Client: The target is an aldolase from Alphaproteobacteria: MSAPICTQKKTTFQKGHFMSTFDDRERAEEARYALDQETQFKVMARRNKLLGIWAADLMGLSGADAEAYAKSVVLADLEEAGDEDVFRKVRKDFDEAGIDRTDARIREQMAQLLPIAREQILKDK

The starting binder is: SSLENLVDLIVEYGRMLIEEFGVSPEKVFEVMVRKLFFYIGASPEARERIHRKYMRKFRRELRRLGRVDYEIVRELLLEVVDDIQAAN

Modelled complex:
Amino acid sequence: MSAPICTQKKTTFQKGHFMSTFDDRERAEEARYALDQETQFKVMARRNKLLGIWAADLMGLSGADAEAYAKSVVLADLEEAGDEDVFRKVRKDFDEAGIDRTDARIREQMAQLLPIAREQILKDK
Amino acid sequence: SSLENLVDLIVEYGRMLIEEFGVSPEKVFEVMVRKLFFYIGASPEARERIHRKYMRKFRRELRRLGRVDYEIVRELLLEVVDDIQAAN
Repeated sequence: MSAPICTQKKTTFQKGHFMSTFDDRERAEEARYALDQETQFKVMARRNKLLGIWAADLMGLSGADAEAYAKSVVLADLEEAGDEDVFRKVRKDFDEAGIDRTDARIREQMAQLLPIAREQILKDK
Repeated sequence: SSLENLVDLIVEYGRMLIEEFGVSPEKVFEVMVRKLFFYIGASPEARERIHRKYMRKFRRELRRLGRVDYEIVRELLLEVVDDIQAAN
């Protein structure tokens, strides 16, 4: 049998709206509960990878360096949900690299990437 | 099964934390069990009882072997799943 497709989707990050509001976070958690546990784990890992790629691009990393950075963001998730651990890692790395993005912008990206990650994981099923 | 696949993903995650990030094996096992509580769901009472039981088992195996055996970790996490389901 042929190996699965590894083709990158043509993702453009988003538009507009913050998903950092309480209502948006609550909807994301409800959608996550609608998926089986394996899929939910994969969705969160994928969201964190996409966040790491976004952050790496802003920090001027490319190629293998960007991939290593994105892996480090995936692995920063040490608590149950891990959002604060992931946020703090990106915040710290941006401060060290001189990237002028607000806390709200980082959290908005985390929220906007969640449905994108879900779509990507569900297509791969 | 889906829960067996979840356990396999969590074991690989934990292996990376130990081997690539140097997190202590005891902390990593705790994180792995907490991931199962989150994704499967468990009452606070069940979480405390199961956490205590399996940390003791893990520490015993770690001491006996002098190293982390990921097949034993996998089996312990599968037992955690069974205990969570029995408590729910």

All structures and binding effects here are computed predictions, not measurements.

The first round is L9R+K35N. Binder L9 rests on target F41 and K42, while K35 forms a salt bridge with D77 and hydrogen-bonds to the E79 backbone. Would predicted binding be unaffected?

Consultant: No, it drops sharply, with no reliable placement of the binder. Putting a charge against target F41 may be costly, but either substitution could be responsible.

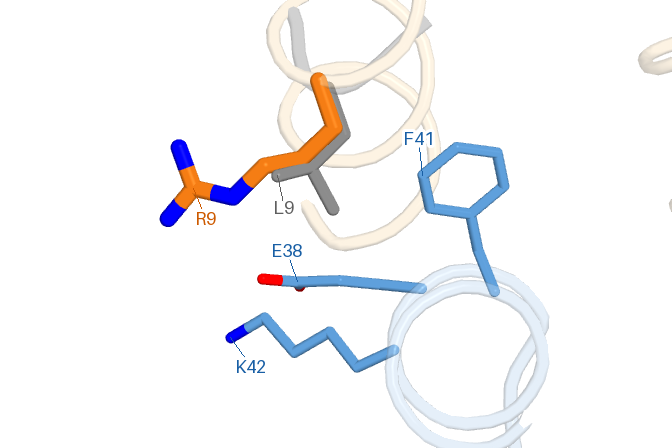
L9R overlaid on the earlier pose, with the old side chain gray, the new one orange and target E38, F41 and K42 blue. Here and below, any dashes link polar atoms that lie close in one sampled model; the discussion ignores those that don't recur across predictions.

Client: Is K35Q, replacing that salt-bridging lysine alone, bad news for predicted binding?

Consultant: No, it's roughly neutral, and the baseline stays. In a shifted pose, Q35 hydrogen-bonds to target D77 and touches A81. Binder K27 and R34 engage target E79, while F38 and R47 lose E80, so gains may offset losses.

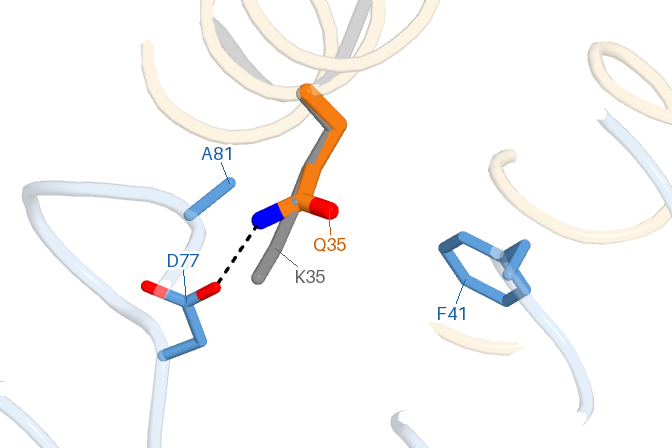
K35Q in the new pose, with target F41, D77 and A81.

Client: Does L9F, changing the leucine against target F41 and K42, reduce predicted affinity?

Consultant: Yes, it does, and the pose becomes uncertain. Phenylalanine is still hydrophobic, so its larger, rigid ring may simply fit poorly.

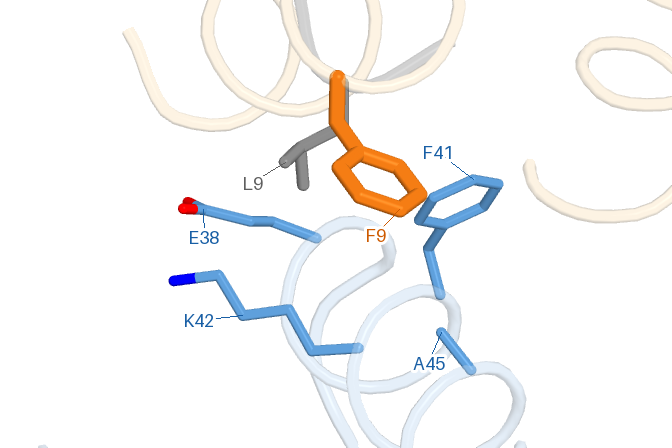
L9F overlaid on the earlier pose, with target E38, F41, K42 and A45.

Client: Binder R34, in helix 2, only grazes target E79 and E80. Can you tell me whether R34M damages the interface?

Consultant: Yes, predicted binding suffers badly, and no dependable pose emerges. Arginine's positive charge may attract those acidic residues even without close contact.

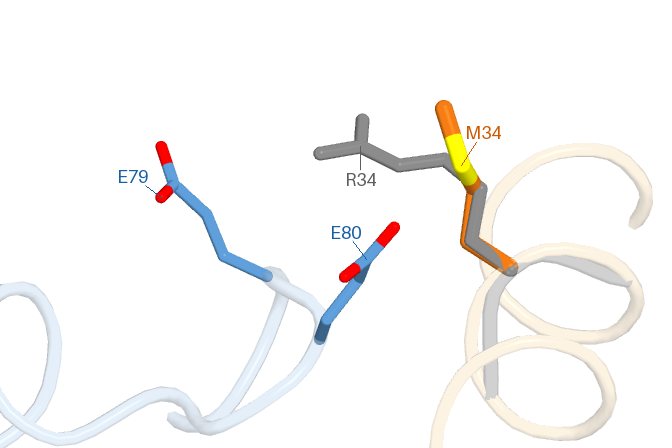
R34M overlaid on the earlier pose, with target E79 and E80.

Client: Back to the lysine holding target D77 and E79. Up, down, or flat: predicted binding after K35R?

Consultant: Down, with no trustworthy pose. Charge alone seems insufficient here. Arginine's broad tip may not fit where lysine and glutamine do.

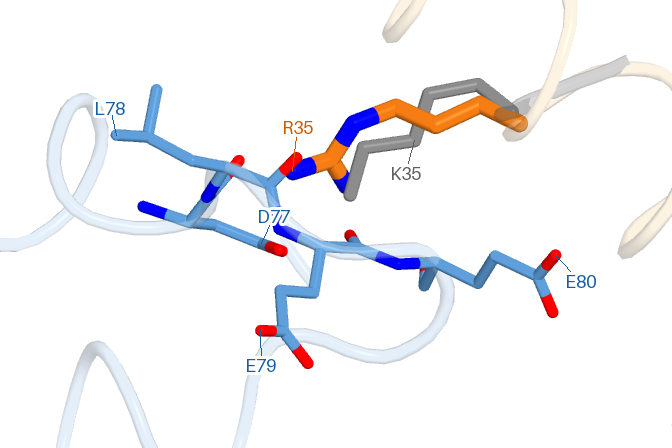
K35R overlaid on the earlier pose, with target D77 through E80.

Client: Could R34L, at the fringe of target E79 and E80, give a tighter hold?

Consultant: No, the predicted hold is looser and the placement unclear. Like methionine, leucine offers this acidic loop no complementary charge, a likely reason.

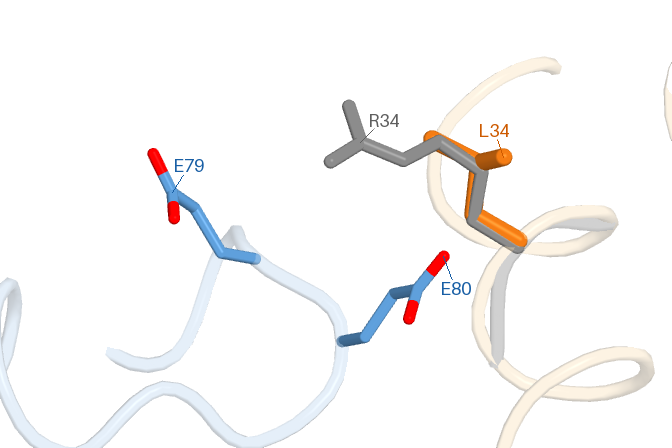
R34L overlaid on the earlier pose, with target E79 and E80.

Client: Binder F21, in helix 1, lies against target S72 and L75, while D83, in helix 4, has no persistent contact. Would F21L+D83E leave binding unaffected?

Consultant: No, predicted binding rises, and this becomes the baseline. L21 keeps target L75 but loses S72, and E83 still has no steady partner. The contacts don't explain the gain, and neither substitution can be credited alone.

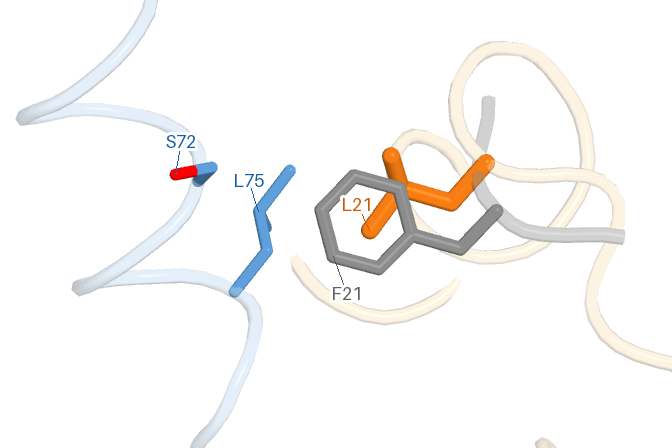
F21L beside target S72 and L75.

Client: Binder I40, in helix 2, just brushes target Q37. Frankly, is I40A bad news?

Consultant: No, good news: predicted binding rises, and A40 joins the baseline. It still skims Q37, while binder Y13 and Y39 stop packing against target D77 and Q37, respectively. Those changes offer no clear explanation.

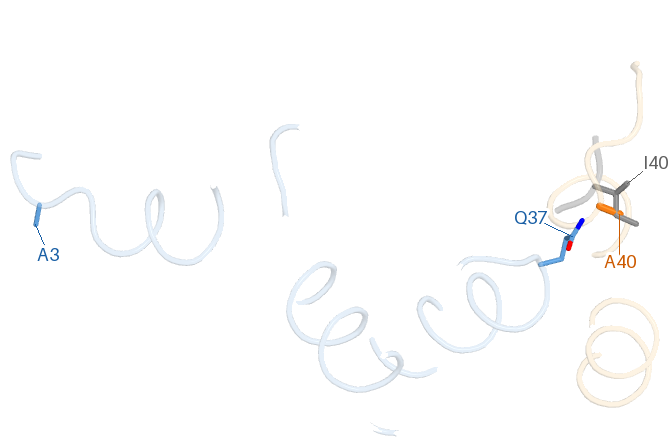
I40A with target A3 and Q37.

Client: Binder L21 now leans on target L75. Does L21R reduce predicted affinity?

Consultant: No, it raises it greatly, setting a new baseline. R21 lies along target L75 and L78 and hydrogen-bonds to the L75 backbone. Arginine probably suits this spot because its long stem covers the leucines while its tip reaches a carbonyl. Elsewhere, binder S2 gains hydrogen bonds to target Q37 and R34 settles against E80, though K35 loses some contact with D77.

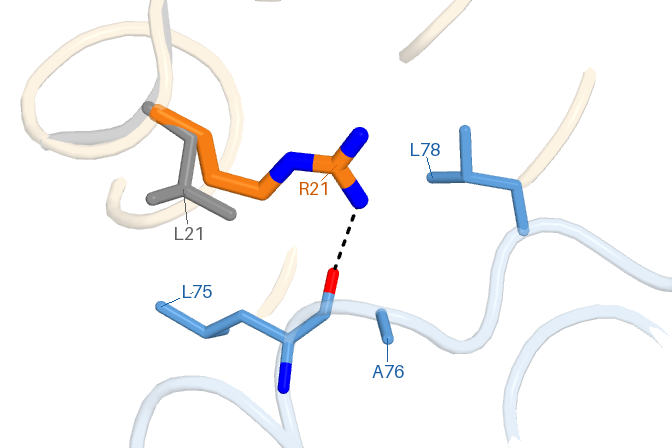
L21R in the new pose, with target L75, A76 and L78.

Client: Binder K35 retains its salt bridge to target D77 and its bond to the E79 backbone. Can you say whether K35W damages the interface?

Consultant: Yes, predicted binding suffers severely. W35 reaches target F41 and the D77 backbone, but binder Y13 loses its own bond to that backbone, and R34 and F38 lose target E80. The bulky ring plausibly disturbs its neighbors.

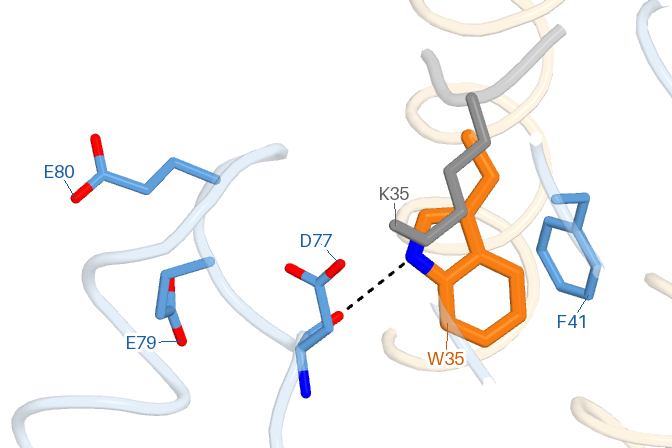
K35W with target F41, D77, E79 and E80.

Client: Binder S2, at the start of helix 1, touches target D36 and hydrogen-bonds to the Q37 side chain and the Q37 and E38 backbones. Up, down, or flat: predicted binding after S2W?

Consultant: Far down. W2 merely rests on target Q37, and binder L3 loses its contact there. Tryptophan probably cannot tuck in as serine's small hydroxyl does.

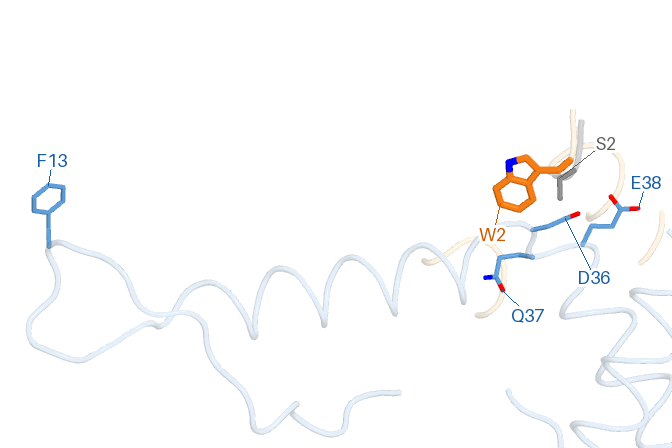
S2W with target F13, D36, Q37 and E38.

Client: Binder R21 spans target L75 and L78. Could R21I tighten the hold?

Consultant: No, the modelled hold is much looser. I21 touches only L75, without the backbone bond, suggesting that reach and hydrogen bonding matter. Binder L9 gains target E38, but S2 loses D36 and the E38 backbone.

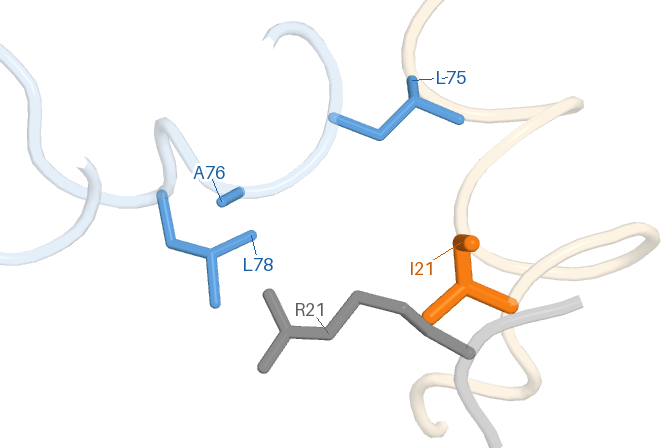
R21I with target L75, A76 and L78.

Client: Binder Y13, midway along helix 1, nestles against target F41, V74 and L75 and hydrogen-bonds to the D77 backbone. Is it true that Y13V leaves binding unaffected?

Consultant: No, predicted binding falls steeply. V13 keeps only F41. Valine has no hydroxyl and is apparently too short to span this hydrophobic patch.

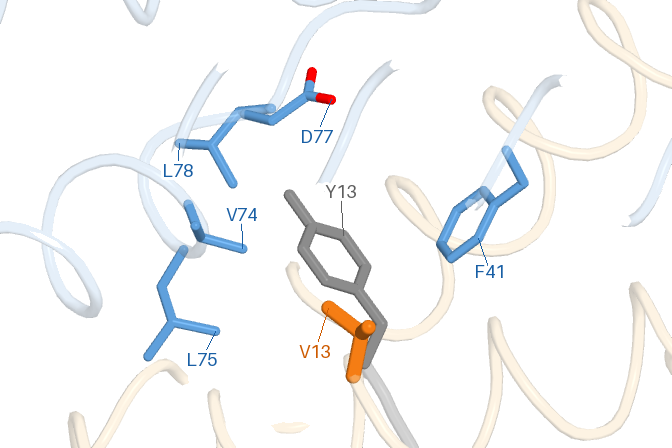
Y13V with target F41, V74, L75, D77 and L78.

Client: Binder S2 engages target D36 through E38, and binder F38, in helix 2, covers target E80 and A81. Is S2A+F38E bad news?

Consultant: Yes, predicted binding suffers. A2 keeps only target D36, the new glutamate finds no lasting partner, and binder Y13 and R21 lose their bonds to the target backbone. The missing hydroxyl or repulsion from target E80 could be responsible, but this round cannot separate them.

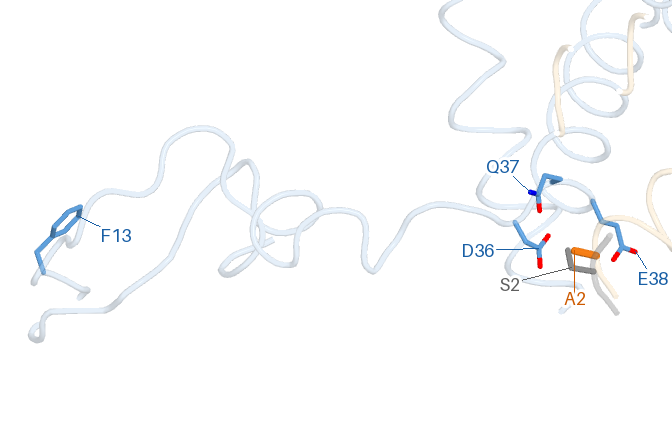
S2A with target F13, D36, Q37 and E38.

Client: Binder R21 holds target L75 and L78, while S43 sits in a binder loop without stable contact. Does R21Q+S43N reduce predicted affinity?

Consultant: Yes, greatly. Q21 touches target L75 but loses its backbone and L78, although binder K35 gains packing against D77. Glutamine may be too short, but a contribution from S43N cannot be excluded.

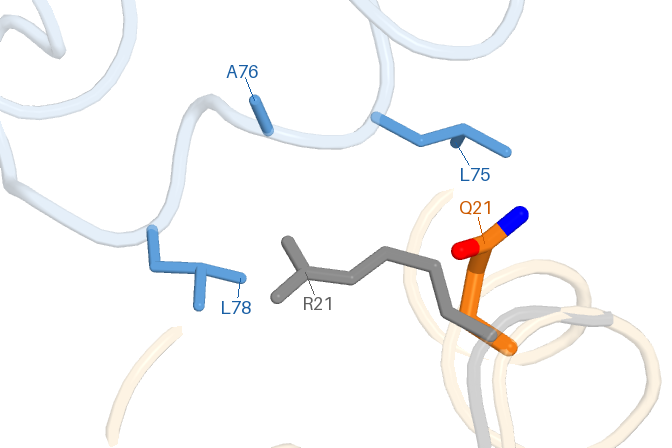
R21Q with target L75, A76 and L78.

Client: In this baseline, binder R34 lies against target E80. Can you tell me whether R34F damages the interface?

Consultant: Yes, binding is expected to suffer. F34 still meets E80, so lost charge is the likelier cause, consistent with methionine and leucine.

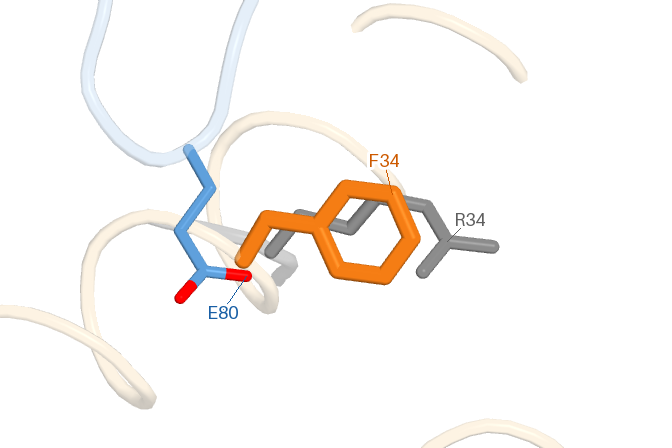
R34F beside target E80.

Client: Binder L6, in helix 1, sits against target Q37 and F41. Up, down, or flat: predicted binding after L6R?

Consultant: Far down, with no convincing pose. A long, charged side chain probably spoils the hydrophobic fit around target F41.

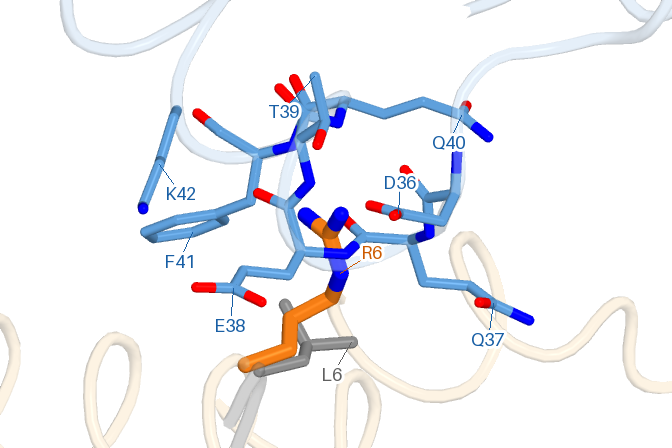
L6R overlaid on the earlier pose, with target D36 through K42.

Client: Which design comes out best overall?

Consultant: The one carrying F21R+I40A+D83E, with a confidently modelled interface and far better predicted binding than the start: SSLENLVDLIVEYGRMLIEERGVSPEKVFEVMVRKLFFYAGASPEARERIHRKYMRKFRRELRRLGRVDYEIVRELLLEVVDEIQAAN

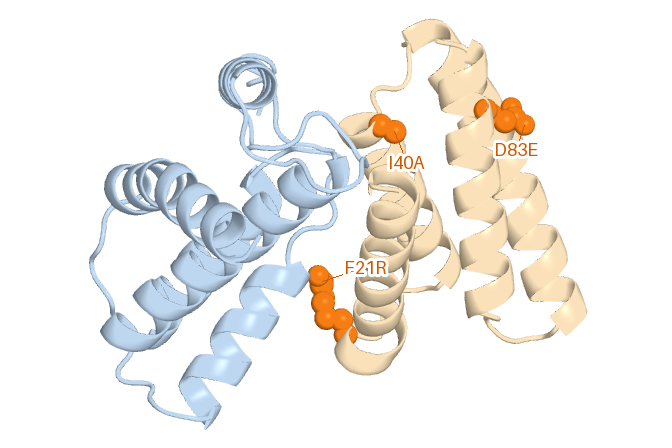
The final complex, with the target pale blue, the binder pale orange and side chains that differ from the start as orange spheres.

Client: What does this target want from a binder?

Consultant: The predictions favor a hydrophobic face on helix 1 against target F41 and L75, with leucines at binder positions 6 and 9 and a tyrosine at 13 that also reaches the D77 backbone. They favor hydrogen bonds to the target backbone at both ends of that helix, from a small serine at 2 and a long arginine at 21.

On helix 2, facing the target's acidic loop from D77 to A81, they favor positive charge at 34, a slender polar residue such as lysine or glutamine at 35, and possibly phenylalanine at 38. Alanine is preferred to isoleucine at 40, for unclear reasons.

They argue against charge near target F41, bulky replacements at binder positions 2, 9 and 35, shorter side chains at 13 and 21, and hydrophobic residues at 34.